# Substitutions in a minibinder against an archaeal nascent polypeptide-associated complex protein

The target was an archaeal nascent polypeptide-associated complex protein.

Target sequence: MFPGLGGMDPRKMKMMMRQLGIKSEDLAANSVIFELEGSRLVIENPQVTVIDMGGQKTYTVVGKAREEKTAGESGEAAESGTGEEGIPESDVEMVAGQAKVSAKKARKALEETGGDIAEAIEKLSGK

Starting binder sequence: SPEEEAKRWYERVINFVEMVISQIKESGELDKKAITILITILERLYSQIEEAGLEGTEEHFRRIRKSLKELRELLAAA

Folding the sequences together gives this model.
Amino acid sequence: MFPGLGGMDPRKMKMMMRQLGIKSEDLAANSVIFELEGSRLVIENPQVTVIDMGGQKTYTVVGKAREEKTAGESGEAAESGTGEEGIPESDVEMVAGQAKVSAKKARKALEETGGDIAEAIEKLSGK
Amino acid sequence: SPEEEAKRWYERVINFVEMVISQIKESGELDKKAITILITILERLYSQIEEAGLEGTEEHFRRIRKSLKELRELLAAA
Repeated sequence: MFPGLGGMDPRKMKMMMRQLGIKSEDLAANSVIFELEGSRLVIENPQVTVIDMGGQKTYTVVGKAREEKTAGESGEAAESGTGEEGIPESDVEMVAGQAKVSAKKARKALEETGGDIAEAIEKLSGK
Repeated sequence: SPEEEAKRWYERVINFVEMVISQIKESGELDKKAITILITILERLYSQIEEAGLEGTEEHFRRIRKSLKELRELLAAA
């Protein structure tokens, strides 16, 4: 006599589903990202279940989403900065390369010009 | 026929879900993950029947809707 008294057995349910052509499995995902217009939703360490039924897969995602705005984070023209604090290393490398000076001198020139690359280059070039 | 085979499959899936609902109610054990899987199966099945557009599926839709209502009530009670 198989004990049916404990309610539904997850293994038995999964086996019966497979006999119907329905497969379920957990997907070990580190994150799920929904790319939206102007933003994205990120779910870290989600619980993801995949159900394959009739040749179509359904992904059920459970977790807490956080929104990340994509506007203004793009690498180009992120407009990080006319005269802003914090000098990106990429700006230092650009100034150093263009003015043919060390990174130390390029950084110092950017600090003195408030982060203005064109002015820093001009200053280092001596005219 | 492919239509009759599809309807037999609809019925088998519905019968399975109805049986599991009965077992959940008899045991009083509520597994939210299992209930969510059953809801997903029925929602997917409902869409497949709609897409196939076969005649004579009114009873399949009725049974699916009834089972979804029961499952959603069980999930909320868990």

All structures and binding changes described here were predicted by computer, not measured in the lab.

## Candidate 1: Tyr16, Val29, Glu33, Tyr45

The binder received tyrosine in place of Phe16, valine in place of Glu29, glutamate in place of Lys33 and tyrosine in place of Leu45. On the target, Phe16 had packed against Met16, Met17 and Leu20, Glu29 had grazed Gly7, Lys33 had formed a salt bridge with Asp26, and Leu45 had touched Met53.

The predicted effect was strongly negative, and the starting design stayed best. No reliable complex emerged, though repulsion between the new glutamate and the target's Asp26 may have contributed.

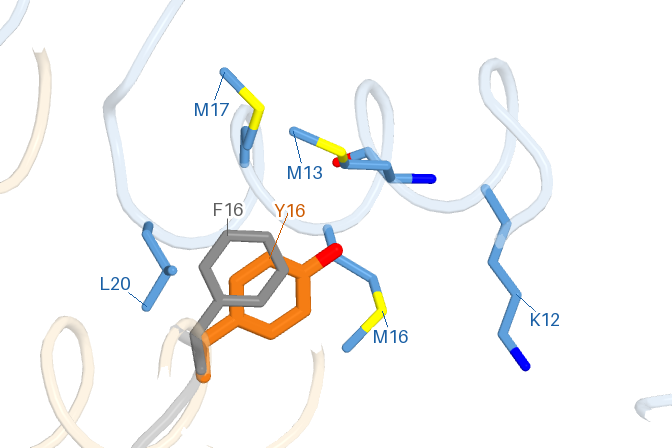
Tyrosine (orange) in place of Phe16 (gray), overlaid on the earlier pose, with the target's Met16, Met17 and Leu20 (blue). These views use one predicted model apiece and draw its polar contacts as dashes; the discussion ignores those that don't recur across predictions.

## Candidate 2: Glu16, Val37, Arg38, Tyr41

Glutamate went in place of Phe16, valine in place of Ile37, arginine in place of Leu38 and tyrosine in place of Ile41. In the binder's second helix, Ile37 had touched the target's Met13, Met17 and Ile51, Leu38 its Met13, and Ile41 its Met17, Ile22 and Met53.

The calculation heavily disfavored this candidate and could not place it confidently. Charges beside methionines were plausibly costly, since burial strips them of water.

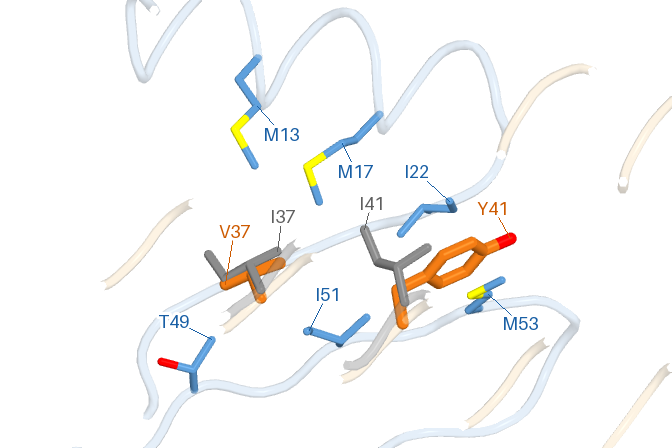
Tyrosine in place of Ile41 and valine in place of Ile37, overlaid on the earlier pose near the target's Met17 and Ile51.

## Candidate 3: Leu16, Asn27, Ser34, Glu38

This binder carried leucine in place of Phe16, asparagine in place of Ser27, serine in place of Ala34 and glutamate in place of Leu38. Ser27 had brushed the target's Gly6 and Gly7, while Ala34, like Leu38, had rested on its Met13.

By the model, it was less likely to bind. Leu16 kept the ring's partners and added the target's Met13, but binder positions 34, 37 and 38 all lost that methionine. Polar replacements probably suited the oily patch poorly.

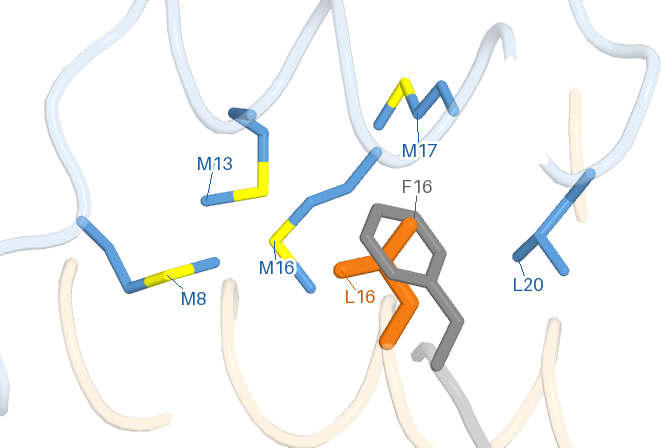
Leucine in place of Phe16, with the target's Met13, Met16, Met17 and Leu20.

## Candidate 4: Ser16, Ala41, Ile44, Leu48

The substitutions were serine in place of Phe16, alanine in place of Ile41, isoleucine in place of Arg44 and leucine in place of Gln48. Arg44 had lain against the target's Met53 and Gln56, hydrogen-bonding to the latter. Gln48 had bonded to that methionine's backbone.

Binding was predicted to weaken greatly. Ser16 hardly reached the target, Ala41 kept only its Ile22, and both hydrogen bonds disappeared. New packing by Ile44 on the target's Ile51 and Thr58 apparently could not compensate.

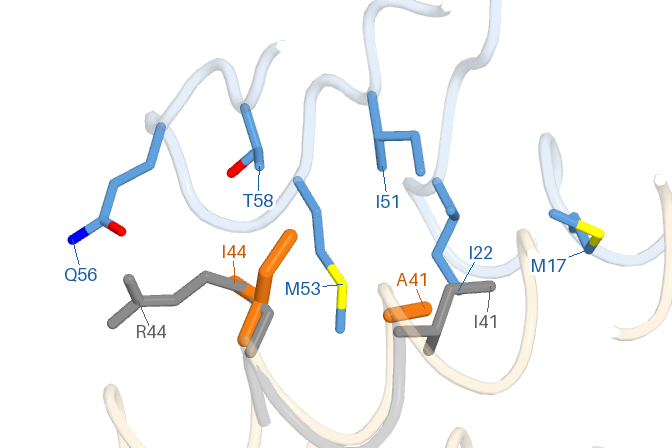
Isoleucine in place of Arg44 and alanine in place of Ile41, with the target's Ile22, Ile51, Met53 and Thr58.

## Candidate 5: Tyr16, Arg29, Phe36, Ala45

Tyrosine in place of Phe16 returned, with arginine in place of Glu29, phenylalanine in place of Thr36 and alanine in place of Leu45. Thr36 had only skimmed the target's Thr60.

The candidate was far less likely to bind, by the model. Phe36 reached the target's Val62, but Tyr16 traded its Met17 for Met13, and Ala45 nearly lost its Met53. An added hydroxyl and a shortened side chain may both have loosened the nonpolar packing.

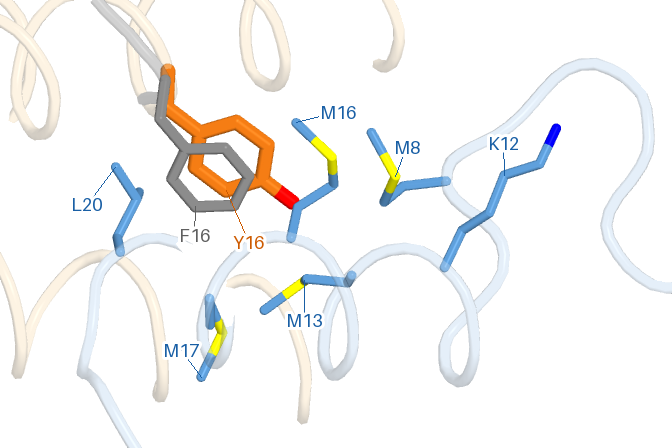
Tyrosine in place of Phe16, beside the target's Met13, Met16, Met17 and Leu20.

## Candidate 6: Met9, Tyr29, Leu33, Tyr44

The binder took methionine in place of Trp9, tyrosine in place of Glu29, leucine in place of Lys33 and tyrosine in place of Arg44. Trp9, in the first helix, had hydrogen-bonded to the target's Leu20 backbone and packed against its Met53.

The calculation strongly disfavored the combination, and the binder shifted position. Tyr44 bonded to the target's Met53 backbone, but the bonds to its Leu20, Asp26 and Gln56 were gone. Those directional links may have helped hold the helices in register.

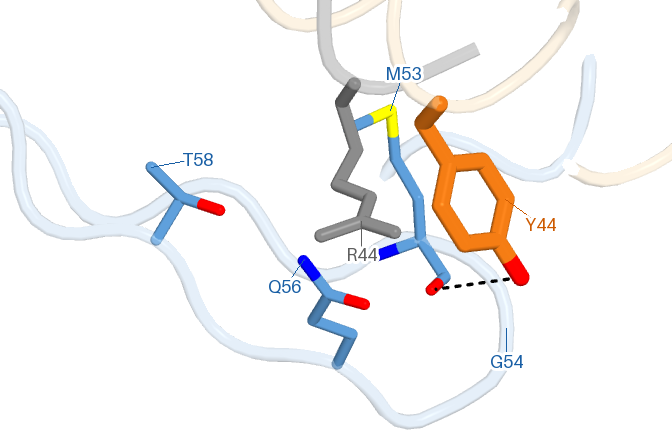
Tyrosine in place of Arg44, with the target's Met53 and Gln56.

## Candidate 7: Met12, Leu13, Val16, Phe29

Here the binder had methionine in place of Arg12, leucine in place of Val13, valine in place of Phe16 and phenylalanine in place of Glu29. Arg12 had leaned on the target's Leu20, and Val13 on its Ile22.

A large weakening of binding was predicted, with no trustworthy pose. Valine was perhaps too short to fill the ring's space.

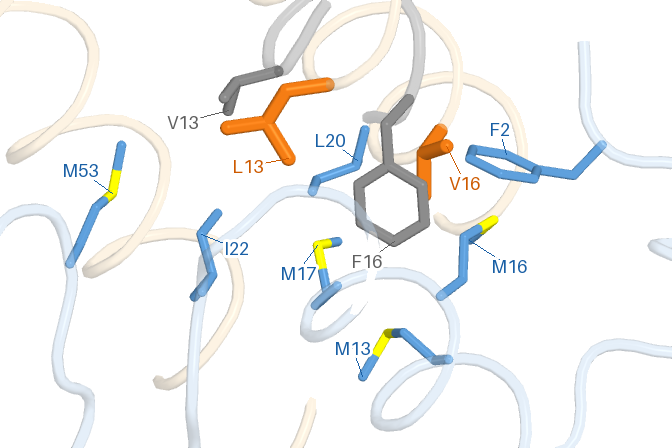
Valine in place of Phe16 and leucine in place of Val13, with the target's Met17, Leu20 and Ile22.

## Candidate 8: Met12, Asn16, Ser29, His44

Methionine in place of Arg12 was joined by asparagine in place of Phe16, serine in place of Glu29 and histidine in place of Arg44. The old residues had touched both the target's helix, around Leu20, and its strands, at Met53 and Gln56.

The predicted effect was sharply negative. The docking was too uncertain to interpret, but asparagine offers little nonpolar surface and histidine lacks arginine's reach.

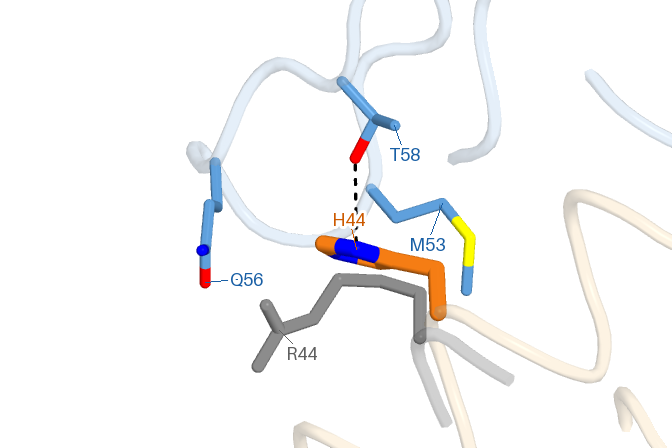
Histidine in place of Arg44, near the target's Met53, Gln56 and Thr58.

## Candidate 9: Thr13, Arg24, Arg33, Asp41

This candidate had threonine in place of Val13, arginine in place of Ile24, arginine in place of Lys33 and aspartate in place of Ile41. The binder's Ile24 had packed against the target's Met8.

By the model, binding became much less likely, and no convincing arrangement appeared. Aspartate was a plausible cause, as it would bring a charge among the target's Met17, Ile22 and Met53.

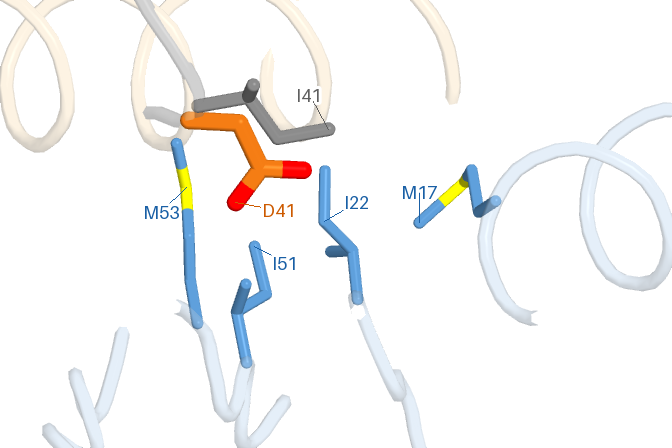
Aspartate in place of Ile41, overlaid on the earlier pose with the target's Met17, Ile22 and Met53.

## Candidate 10: Asn34, His37, Val38, Thr41

The second helix received asparagine in place of Ala34, histidine in place of Ile37, valine in place of Leu38 and threonine in place of Ile41. Together, the originals had covered the target's Met13, Met17, Ile22, Ile51 and Met53.

These substitutions were predicted to weaken binding severely. The pose was unresolved, perhaps because this face had become too polar.

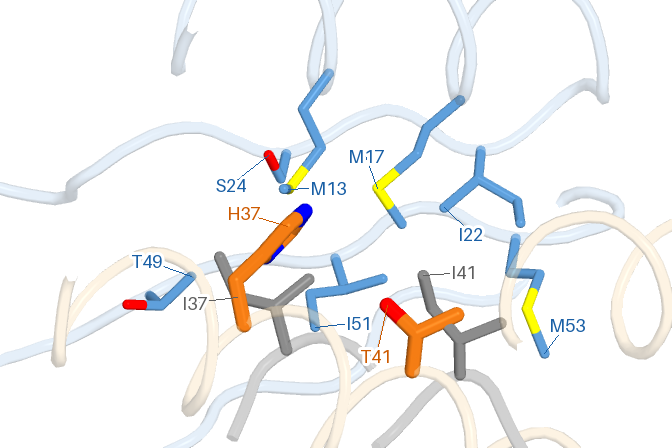
Histidine in place of Ile37 and threonine in place of Ile41, with the target's Met17, Ile22 and Ile51.

## Candidate 11: Tyr9, Met20, Leu36, Glu46

The binder gained tyrosine in place of Trp9, methionine in place of Val20, leucine in place of Thr36 and glutamate in place of Tyr46. Val20 had touched the target's Met8, while Tyr46 had no lasting contact.

The calculation favored this candidate, which became the best design so far, and all four substitutions were carried forward. Tyr9 preserved the backbone bond to the target's Leu20 and packed on that residue instead of Met53. The binder's Met20 reached both Met8 and Met13 of the target, while Leu36 and Glu46 made little or no contact. Closer nonpolar packing may have outweighed Gln48's lost hydrogen bond, but no substitution was tested alone.

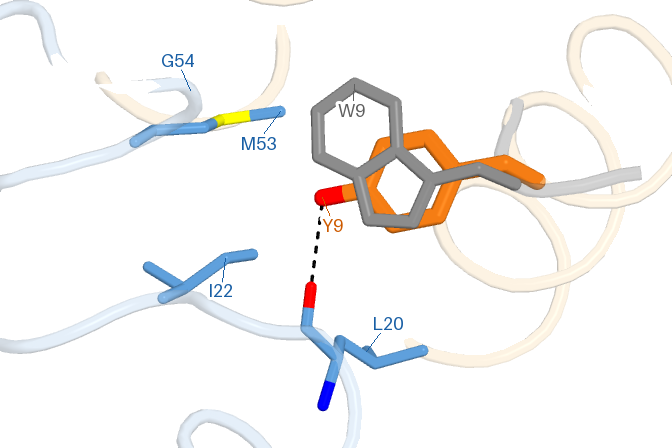
Tyrosine in place of Trp9, with the target's Leu20 and Met53.

## Candidate 12: Phe9, Val12, Tyr16, Asn29

The updated binder took phenylalanine in place of Tyr9, valine in place of Arg12, tyrosine in place of Phe16 and asparagine in place of Glu29. Tyr9 and Arg12 had hydrogen-bonded to the target's backbone at Leu20 and Gln19, respectively.

It was much less likely to bind than the best design so far, by the model, and lacked a dependable pose. Neither Phe9 nor Val12 has a side-chain donor, which may have mattered.

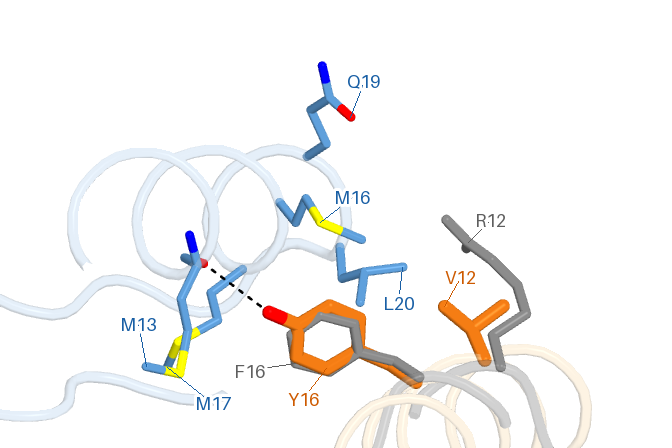
Tyrosine in place of Phe16 and valine in place of Arg12, with the target's Met16, Gln19 and Leu20.

## Candidate 13: Phe9, Val12, Gln16, Leu33

Phenylalanine in place of Tyr9 and valine in place of Arg12 now accompanied glutamine in place of Phe16 and leucine in place of Lys33. The lysine had still been paired with the target's Asp26.

Again the predicted effect was strongly negative, without a credible complex. Losing the donors, the salt bridge and the ring at position 16 together was probably too disruptive.

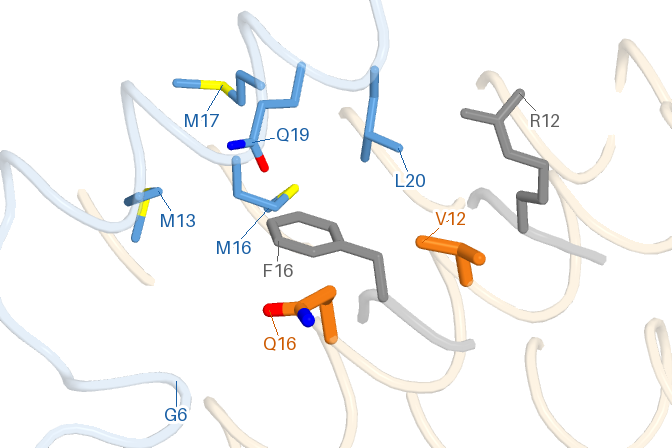
Glutamine in place of Phe16 and valine in place of Arg12, with the target's Met17, Gln19 and Leu20.

## Candidate 14: Ser23, Ile34, Gly38, Met48

The substitutions were serine in place of Gln23, isoleucine in place of Ala34, glycine in place of Leu38 and methionine in place of Gln48. Gln23 had made no stable contact, Ala34 and Leu38 had touched the target's Met13, and Gln48 had by now only grazed its Met53 and Gly54.

Binding was predicted to strengthen, so this became the best design so far, with all four retained. Ser23 met the target's Met8, Ile34 its Met13, and Met48 its Met53 and Gly54. Gly38 had no steady partner. The binder's Arg44 gained a backbone bond to the target's Gly54, while Arg12 lost its bond. Larger nonpolar residues at 34 and 48 may have improved the fit, though the credit could not be divided.

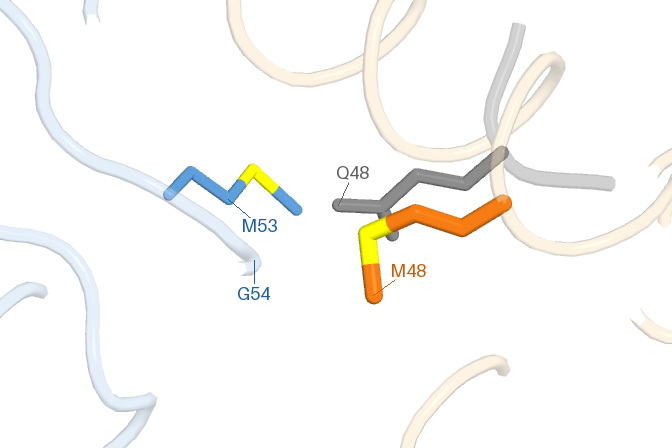
Methionine in place of Gln48, with the target's Met53 and Gly54.

## Candidate 15: Thr12, Tyr24, Trp37, Ile44

This binder had threonine in place of Arg12, tyrosine in place of Ile24, tryptophan in place of Ile37 and isoleucine in place of Arg44. The first two had little or no contact by now. Ile37 had packed on the target's Met17, Thr49 and Ile51, and Arg44 had bonded to its Gln56 and the backbone of Met53 and Gly54.

The calculation heavily disfavored the set. Trp37 left the target's strands for Pro10, Met13, Lys14 and Met17, and Ile44 could make none of arginine's hydrogen bonds. Both changes plausibly loosened the hold on the strands.

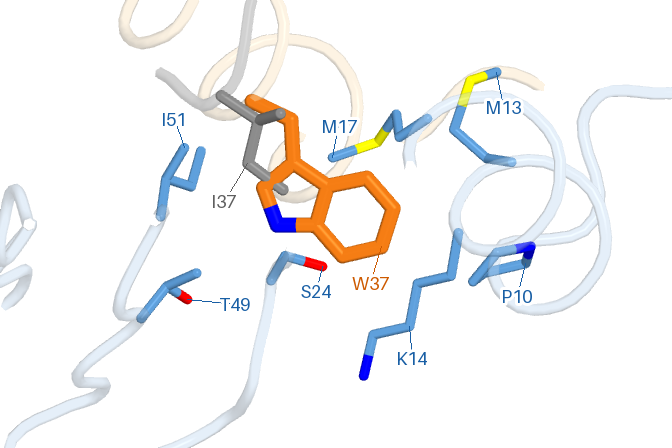
Tryptophan in place of Ile37, with the target's Pro10, Met13, Lys14, Met17 and Ile51.

## Candidate 16: Trp9, Leu19, Met23, Arg34

Tryptophan went in place of Tyr9, leucine in place of Met19, methionine in place of Ser23 and arginine in place of Ile34. Tyr9 had engaged the target's Leu20, Ser23 its Met8 and Ile34 its Met13, while Met19 had no steady partner.

Predicted binding was essentially unchanged, and the substitutions were not kept. Trp9 maintained the backbone bond, Met23 touched the target's Gly7 and Met8, and Arg34 still packed on its Met13, presumably through its carbon chain. The main interactions seemed to survive.

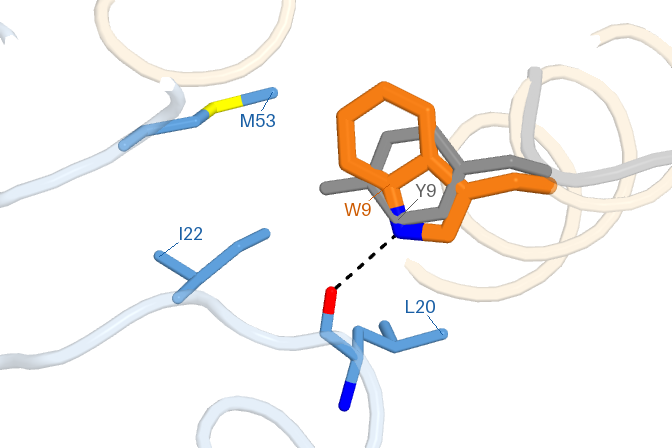
Tryptophan in place of Tyr9, with the target's Leu20 and Met53.

## Candidate 17: Trp16, Leu33, Trp34, Leu48

The binder carried tryptophan in place of Phe16, leucine in place of Lys33, tryptophan in place of Ile34 and leucine in place of Met48. Phe16 had by now spanned the target's Met13, Met16, Met17 and Leu20, and Lys33 had touched its Gln47 as well as Asp26.

By the model, this candidate was less likely to bind. Trp16 kept the same partners and Trp34 gained more, but Leu33 gave up the salt bridge and Leu48 lost the target's Gly54. Extra bulk apparently did not repay those losses.

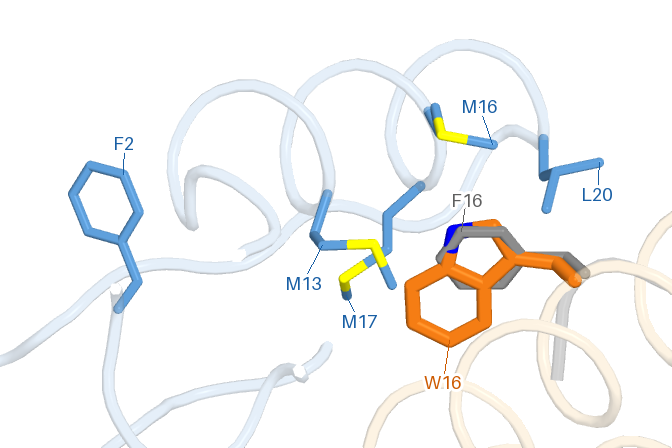
Tryptophan in place of Phe16, with the target's Met13, Met16, Met17 and Leu20.

## Candidate 18: Trp9, Met24, Leu34, Asn44

Tryptophan in place of Tyr9 came with methionine in place of Ile24, leucine in place of Ile34 and asparagine in place of Arg44. The arginine had bonded to the target's Met53, Gly54 and Gln56.

The predicted effect was negative. Trp9 and Leu34 kept their hold on the target's Leu20 backbone and Met13, respectively, but Asn44 bonded only to its Thr58. Asparagine was probably too short to reproduce arginine's network.

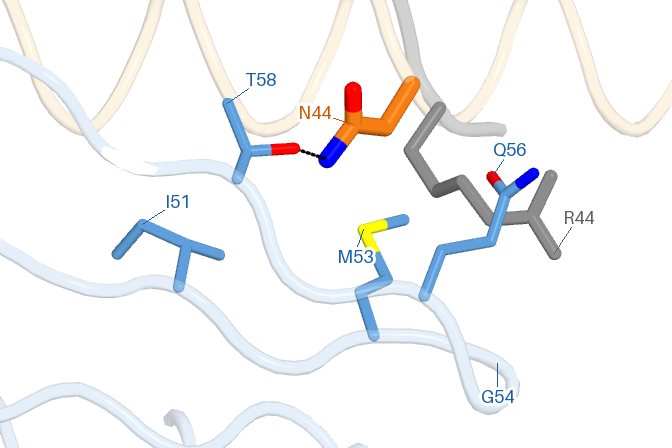
Asparagine in place of Arg44, with the target's Met53, Gly54, Gln56 and Thr58.

## Candidate 19: Gln9, Leu13, Leu16, Leu34

The binder received glutamine in place of Tyr9 and leucine in place of each of Val13, Phe16 and Ile34. Tyr9 had touched the target's Leu20 and Val13 its Met53, while Phe16 and Ile34 had shared its Met13.

The substitutions were predicted to weaken binding. Gln9 kept the hydrogen bond without the packing, Leu16 lost the target's Met13, and Leu34 scarcely reached it. Leu13 gained partners but may have displaced the binder's Leu45 and Met48, which both left the target's Met53.

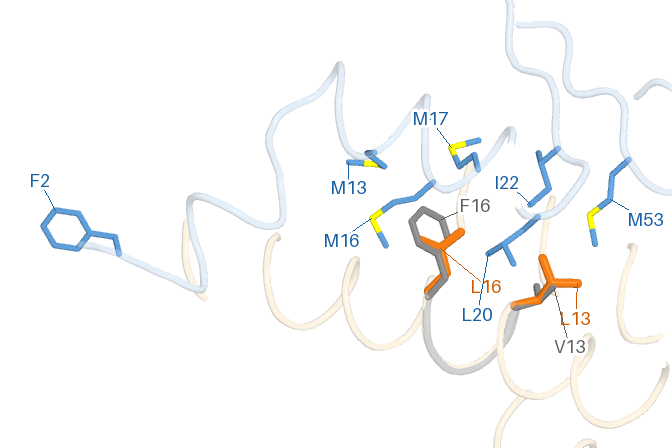
Leucine in place of both Phe16 and Val13, with the target's Met13, Leu20, Ile22 and Met53.

## The best design overall

Candidate 14 was best, combining its substitutions with those of candidate 11. By the model, it was far more likely to bind than the starting design, and its interface was confidently predicted.

Final binder sequence: SPEEEAKRYYERVINFVEMMISSIKESGELDKKIILIGITILERLESMIEEAGLEGTEEHFRRIRKSLKELRELLAAA

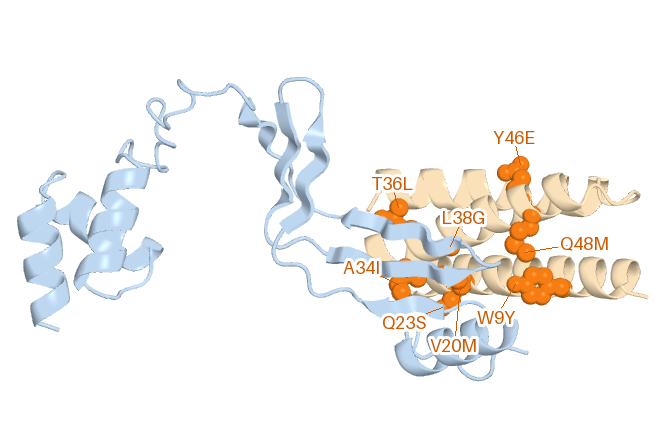
The final complex, with the target pale blue, the binder pale orange and side chains that differ from the start as orange spheres.

## What the predictions favored

Because substitutions always came in groups, these preferences remained inferences.

The predictions favored a nonpolar binder face against the target's methionine-rich surface. Phe16 covered the target's Met13, Met16, Met17 and Leu20, and Ile37 and Ile41 packed between its helix and strands. Every candidate replacing any of these was disfavored. The binder's Met20 and Ser23 met the target's Met8, Ile34 its Met13, Thr40 its Ile51 and Thr58, and Val13, Leu45 and Met48 its Met53.

Around that core, the calculation preferred an aromatic hydrogen-bond donor at binder position 9 for the target's Leu20 backbone, Lys33 opposite its Asp26, and the long Arg44 for its Met53, Gly54 and Gln56. Binder positions 23, 34 and 38 tolerated some variation.

The changes to avoid, by the model, were charged, polar or undersized residues at binder positions 16, 37 and 41, larger rings at those positions, and loss of the salt bridge or the arginine's hydrogen bonds, even in exchange for new packing.